User: The target is a fungal KOW domain-containing protein, and the binder is a nanobody.

Target sequence: MSSTLSKDLRAKHNVRSIPVVKGDEVIVTRGTHKGREGKVINVYRKKWVIHIDHLVREKVSGKSAPIGIHPSNVAITTLKINKDREEILKRKAAGREARAN

Starting nanobody: QVQLVESGGGLVQPGGSLRLSCAASGISYDDYNWGWYRQAPGKQRELVARSYSDGGIRYADSVKGRFTISRDNDKSTVYLQMNSLKPEDTAVYYCNILYIDDDDGDVYRSWGQGTQVTVSS

In silico complex, binder last:
Amino acid sequence: MSSTLSKDLRAKHNVRSIPVVKGDEVIVTRGTHKGREGKVINVYRKKWVIHIDHLVREKVSGKSAPIGIHPSNVAITTLKINKDREEILKRKAAGREARAN
Amino acid sequence: QVQLVESGGGLVQPGGSLRLSCAASGISYDDYNWGWYRQAPGKQRELVARSYSDGGIRYADSVKGRFTISRDNDKSTVYLQMNSLKPEDTAVYYCNILYIDDDDGDVYRSWGQGTQVTVSS
Repeated sequence: MSSTLSKDLRAKHNVRSIPVVKGDEVIVTRGTHKGREGKVINVYRKKWVIHIDHLVREKVSGKSAPIGIHPSNVAITTLKINKDREEILKRKAAGREARAN
Repeated sequence: QVQLVESGGGLVQPGGSLRLSCAASGISYDDYNWGWYRQAPGKQRELVARSYSDGGIRYADSVKGRFTISRDNDKSTVYLQMNSLKPEDTAVYYCNILYIDDDDGDVYRSWGQGTQVTVSS
């Protein structure tokens, strides 16, 4: 369940994409909700969807339901950083440098 | 290359008002998101206000009812009207632009240099 990084993050980390996680900030790049931003609040790997904070539709009952977005339709603009994410970023960047040579 | 220049910061007494401006150069799109962020000493940068390309607006809870974001696409400028200022609003304020390039589908982001706002009696 990977999403593309924004251009500034690609340049900073030398990585094109990373698996999206809860806590990442994203922008929707395709579809009806293109241009909407928010924090990822849920990741459903079996269904291949994520939920983004404040991205909801209103039901007939008046309640809000989250809108499911496929990770291929978002770009990560802010990474939630922890030790595991740093290791993934380093490994991917090293692989890209090796291929560039 | 988009370049952003903030202005309008300064020193103001509690309860006062300031209007920040952010002018962009190098912009060829009207489909962009503008934002105002702030960073106080020793704290992480935080969202203050966001103006989405579709017309939607979002504010941090701490500034709702006191701050107003607006944009003038003809002048490539975004504003932050700050009323009822409190000492807690003291920070460097940054503007930010985020857009999706229709030609390549990539997401671009630019930050301004920041303008200092100090609220002190």

What does the site look like?

Advisor: It centres on target strands carrying I27, A75, T77 and the charged R36 and E37, flanked by K34 in a loop and K7, D8 and R10 in a helix. The nanobody's CDR1 and CDR2 gather around target E37, while CDR3 stretches from K34 to the helix. Numbering is sequential along each chain, not an antibody scheme. All structures and outcomes here are computed, with no experimental check.

User: Do D102A and R109Q disrupt the binder's association with the target?

Advisor: No, they are predicted to promote it, and both are carried forward. In CDR3, A102 gives up a salt bridge to target K34. Q109 trades the salt bridge to target D8 for a hydrogen bond and still bonds to the T77 backbone. Exposed salt bridges often contribute little, which may make these affordable losses, but neither replacement can be credited alone.

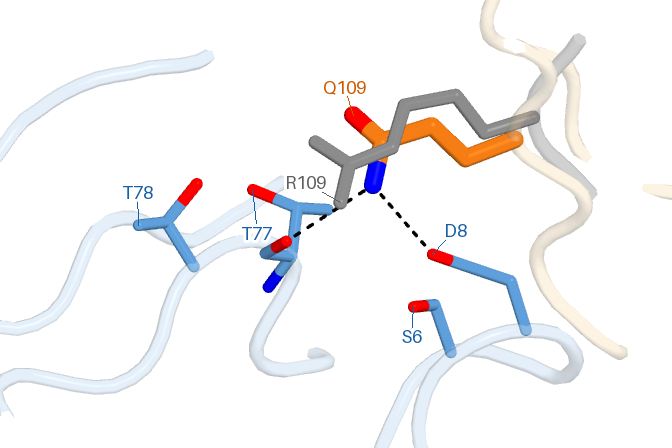
R109Q beside target S6, D8, T77 and T78, with the old side chain gray, the new one orange and target residues blue. Here and below, any dashes link polar atoms that lie close in one sampled model; some don't hold up in repeat predictions, and the text doesn't count them.

User: True or false: adding Y52L, G56Y and L98I would outperform the best design so far.

Advisor: True, in the predictions, and all three stay. In CDR2, L52 keeps the contact with target E37 and adds R36, which Y56 also meets where glycine made no lasting contact. In CDR3, I98 retains target T77 but leaves I27. Binder R58 loses a hydrogen bond to target H54. The new packing along R36 plausibly outweighs these losses.

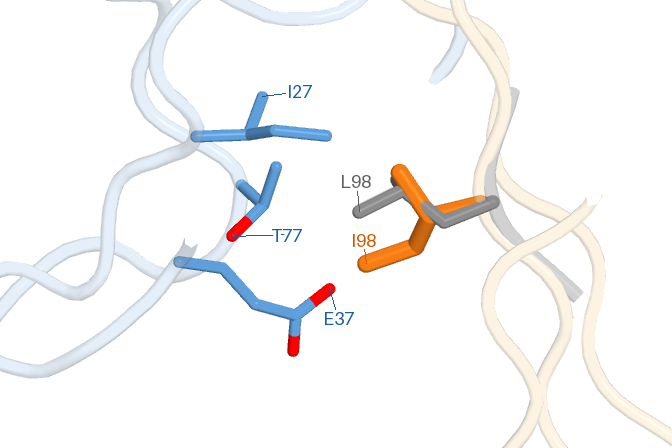
L98I with target I27, E37 and T77.

User: Would D31N with R50N be considered affinity-maturing?

Advisor: Yes, predicted affinity rises, making this the best design so far. Position 31 in CDR1 has no stable target contact either way. In CDR2, N50 surrenders a salt bridge to target E37, but binder R58 now lies against E37 and pairs with target E25, and framework Q44 bonds to the target L79 backbone. Removing one arginine may let its neighbour settle better.

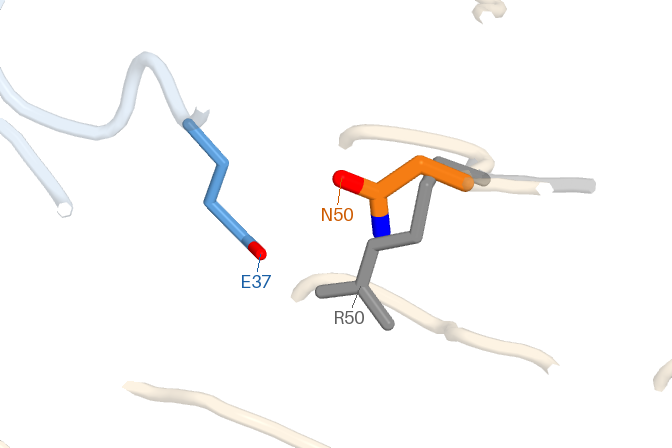
R50N with target E37.

User: How do N33I, N50S and D106L look for binding?

Advisor: Poor; predicted binding deteriorates sharply. In CDR1, I33 touches target G35 but cannot make asparagine's hydrogen bonds to that backbone and to E37. In CDR3, L106 loses the salt bridges to target K7 and R10. S50, like N50, only grazes E37. The lost polar pairings probably explain the drop.

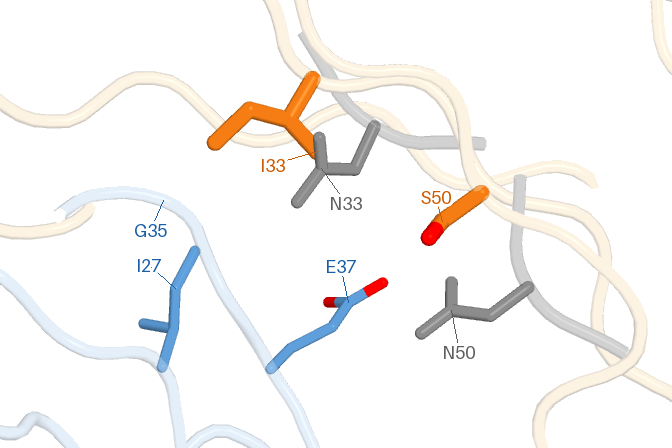
N33I and N50S with target I27, G35 and E37.

User: Is the D106E, Q109Y design better, worse or the same as the best design so far?

Advisor: Much worse, by prediction. E106 keeps its charge and the bridge to target R10, yet loses K7. Y109 rests against target S6, giving up glutamine's hydrogen bonds to S6, D8 and the T77 backbone. This region seems to need the proper reach as well as charge.

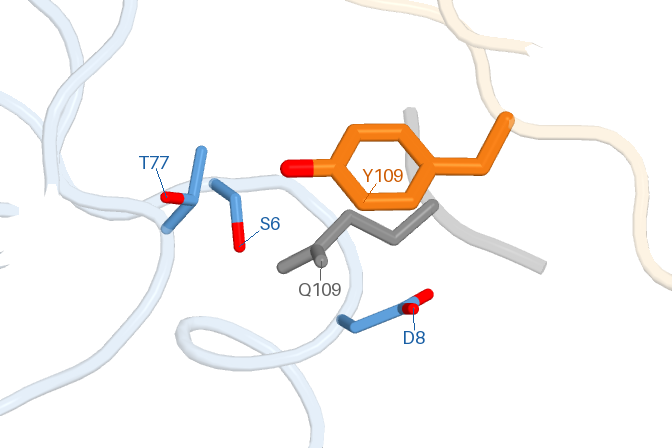
Q109Y with target S6, D8 and T77.

User: Thinking about Y56F and V107E for the binder. Worth it?

Advisor: Probably not; binding is predicted to fall steeply. V107 in CDR3 nestles against target S6, I27 and A75 and pairs its backbone with K7. E107 instead pairs with target V60, implying a shifted pose, and F56 loses target R36. A carboxylate likely suits valine's largely nonpolar seat badly.

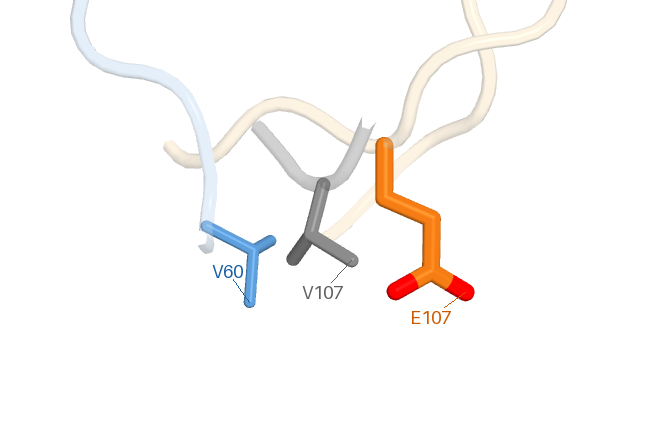
V107E with target V60, the old binder overlaid on the new pose.

User: Do D106L and Q109L disrupt association?

Advisor: Yes, the modelled association weakens. L106 still touches target K7, and L109 target D8, but the salt bridges from 106 and hydrogen bonds from 109 are gone. Nonpolar contact appears to be a poor substitute beside this charged helix.

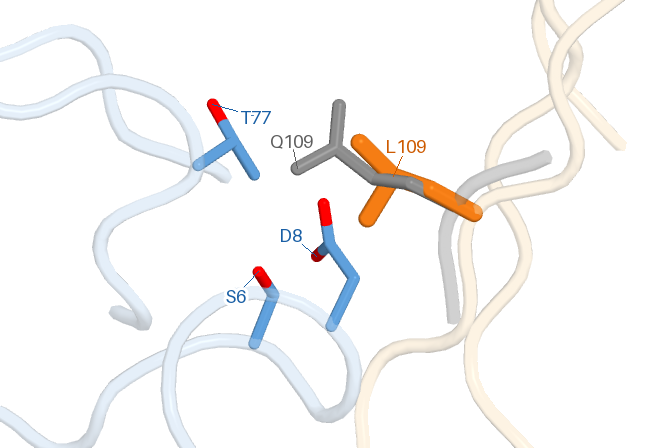
Q109L with target S6, D8 and T77.

User: True or false: R58K with I100D would outperform the best design so far.

Advisor: False, it is expected to underperform badly. K58 lies against target H54, abandoning arginine's bridges to E25 and E37. In CDR3, D100 gains a bridge to target K34 but loses isoleucine's packing with I27. Lysine may be unable to span two acids as arginine's broad guanidinium does.

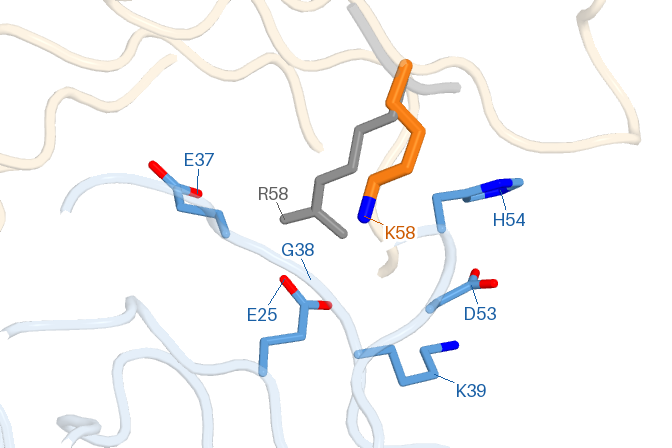
R58K with target E25, E37, G38 and H54.

User: Would R58H, I98Y and V107H mature affinity?

Advisor: No, they severely erode predicted affinity. The binder cannot be placed reliably, so there are no new contacts to interpret. Rings may fit poorly where compact I98 and V107 sat, and histidine lacks R58's reach and dependable charge, but that is conjecture.

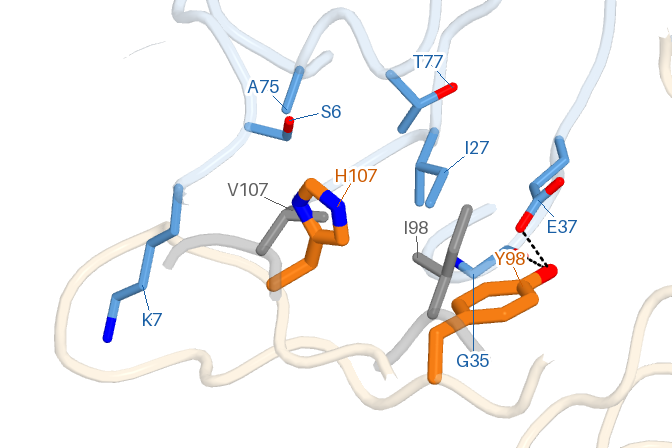
V107H and I98Y with target S6, K7, I27, A75 and T77.

User: How do Y56Q and Y108E look for binding?

Advisor: Poor; computed binding declines. Q56 adds a hydrogen bond to target R36, and E108 in CDR3 a salt bridge to target K7, both keeping the old packing partners. However, binder R58 lets go of target E37, and binder D106 stops packing against K7. The new bonds apparently fail to repay those losses and the removal of two aromatic rings.

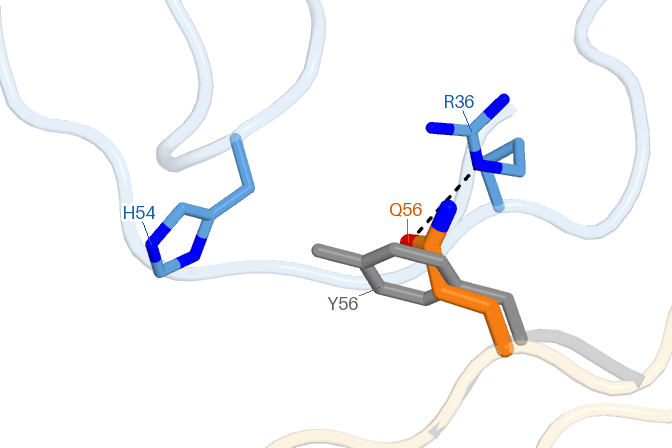
Y56Q with target R36 and H54.

User: Is the L52F, Y56N, I100W design better, worse or the same?

Advisor: Worse in predicted binding than the best design so far. F52 keeps target E37 but loses R36, which the short N56 scarcely reaches. W100 keeps target I27 and exchanges K34 for G35. Uncovering R36 may be part of the cost.

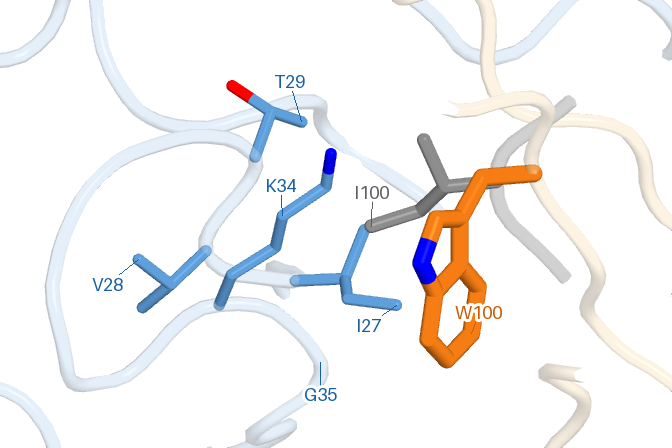
I100W with target I27, K34 and G35.

User: Thinking about Y56E, I100V and V107G. Worth it?

Advisor: Probably not; a large fall in binding is predicted. G107 retains the backbone bond to target K7 but has no side chain to meet S6, I27 and A75. E56 swaps packing for a bridge to target R36, and V100 adds target T29. These gains seemingly cannot offset the emptied seat and binder R58's lost bridge to target E25.

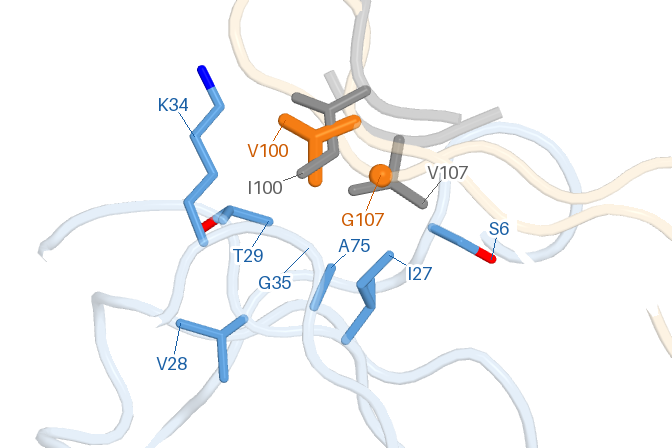
V107G and I100V with target S6, I27, T29, K34 and A75.

User: Does Y56E with V107I disrupt association?

Advisor: Yes, heavily, according to the prediction. I107 keeps valine's contacts and adds target T29. E56 again bridges to target R36, while binder R58 again loses target E25. That repetition casts suspicion on glutamate at 56, although isoleucine's extra bulk could also contribute.

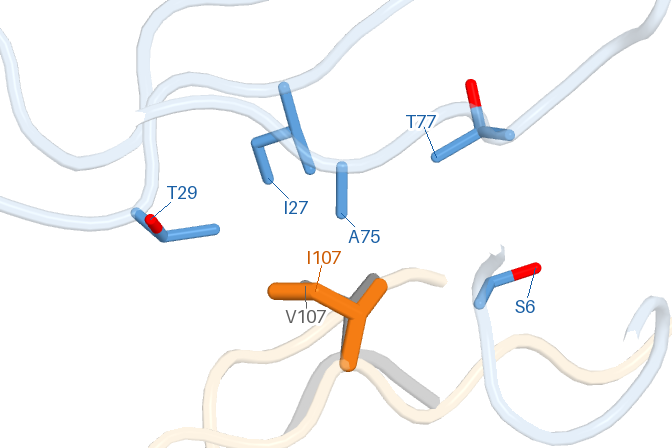
V107I with target S6, I27, T29 and A75.

User: True or false: Y99W with D103Y would outperform the best design so far.

Advisor: True, it is predicted to bind better, and both replacements are carried forward. Neither CDR3 position makes lasting contact with the target before or after, so the contacts do not explain the gain. An effect on loop shape is one possibility.

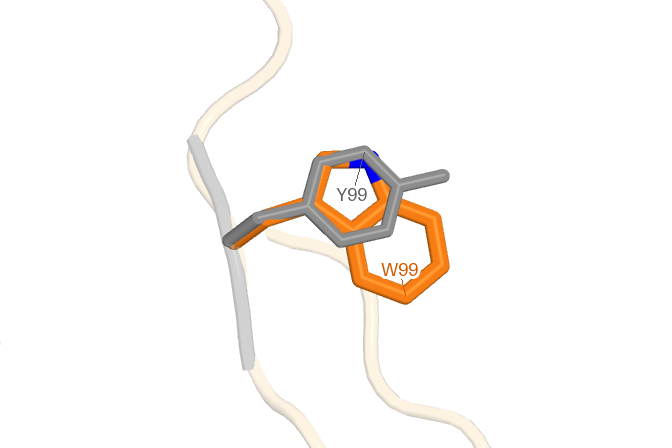
Y99W, with no target residue near enough to draw.

User: Would L52K with I100L count as affinity-maturing?

Advisor: No, modelled affinity erodes greatly. K52 puts a positive charge beside target R36, where leucine had packed, and binder R58 loses target E37. L100 keeps target K34 but exchanges I27 for T29. Repulsion and lost hydrophobic contact are both plausible causes.

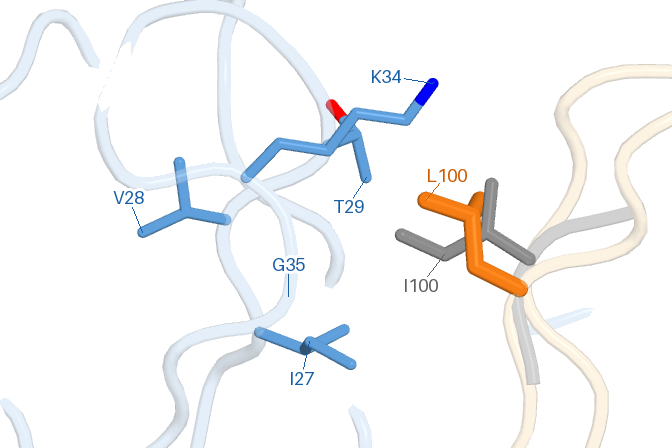
I100L with target I27, T29 and K34.

User: How do Y29A, N50R and A102D look?

Advisor: Poor; binding is predicted to deteriorate. R50 and D102 restore the original salt bridges to target E37 and K34, but binder R58 loses E37, perhaps through competition between the arginines. Position 29 in CDR1 makes no stable target contact, though its tyrosine could support the loop.

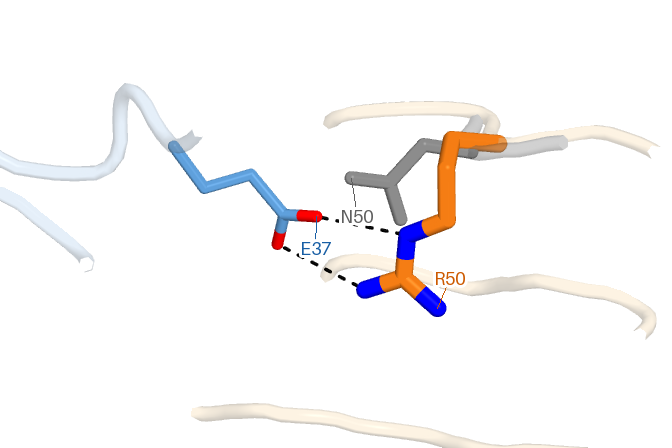
N50R with target E37.

User: Is I57L with A102D better, worse or the same as the best design so far?

Advisor: About the same in predicted binding, so neither is kept. Position 57 in CDR2 stays off the interface, and D102 regains the bridge to target K34 that alanine lacks. That bridge seems to add little.

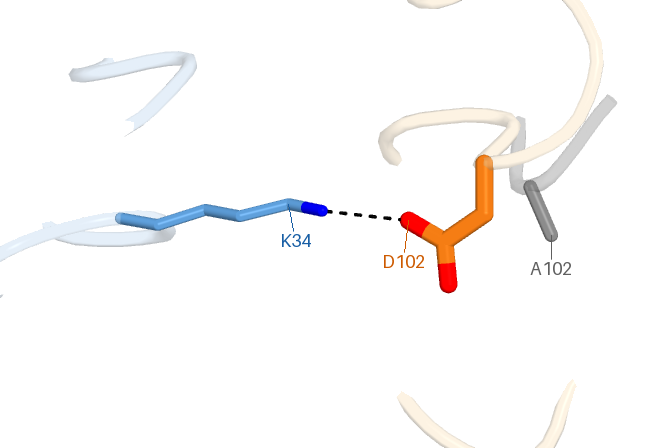
A102D with target K34.

User: Thinking about W34M and N50R. Worth it?

Advisor: Not for binding; no real change is expected, and neither is kept. Binder position 34 in CDR1 has no lasting target contact either way. R50 bridges to target E37, this time without displacing binder R58, while binder Q44 loses its bond to target L79. The effects may cancel, or each may be small.

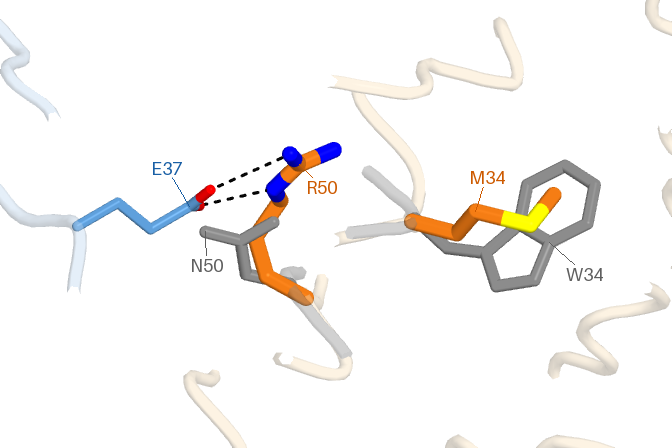
N50R and W34M with target E37.

User: Do V107I and Y108S disrupt association?

Advisor: Yes, predicted association weakens. I107 again adds target T29, but S108 hardly reaches target K7, against which tyrosine lay. Binder D104 takes over the K7 bridge from D106, and binder I100 loses target I27. Crowding at 107 or the missing ring at 108 could be responsible.

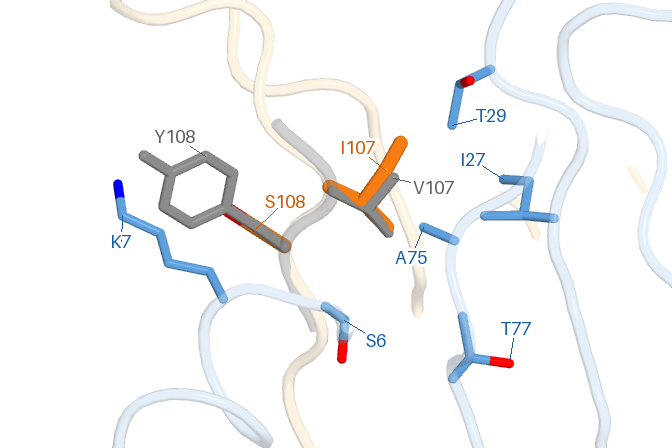
V107I and Y108S with target S6, K7, I27, T29 and A75.

User: Which design comes out best overall?

Advisor: The one carrying D31N, R50N, Y52L, G56Y, L98I, Y99W, D102A, D103Y and R109Q. It is predicted to bind far better than the start, with a confidently modelled interface.

Its sequence: QVQLVESGGGLVQPGGSLRLSCAASGISYDNYNWGWYRQAPGKQRELVANSLSDGYIRYADSVKGRFTISRDNDKSTVYLQMNSLKPEDTAVYYCNIIWIDAYDGDVYQSWGQGTQVTVSS

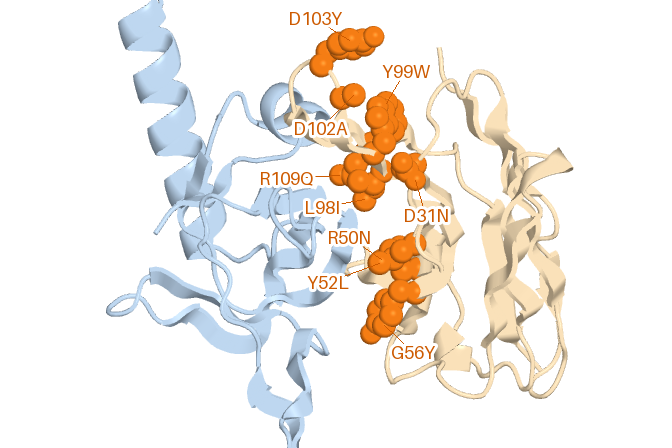
The whole final complex, with the target pale blue, the binder pale orange and side chains that differ from the start as orange spheres.

User: What does this target want from a binder?

Advisor: The predictions favor compact, branched hydrophobic side chains at binder 98, 100 and 107, covering target T77, I27 and A75. Around the target helix, they favor D106 pairing with K7 and R10, Y108 lying against K7, and Q109 hydrogen bonding to S6, D8 and the T77 backbone. Across the site, binder N33 bonds to target G35 and E37, binder L52 and Y56 cover target R36, and binder R58 spans target E25 and E37.

Because the replacements come in groups, these individual preferences are inferences. The predictions argue against charging or resizing V107, putting charges at 52 or 56, putting nonpolar residues at 33, 106 or 109, and pulling R58 off its acids. Extra salt bridges from 50 or 102 bring no predicted gain, so a new charge pair is best weighed against the packing and bonds it displaces.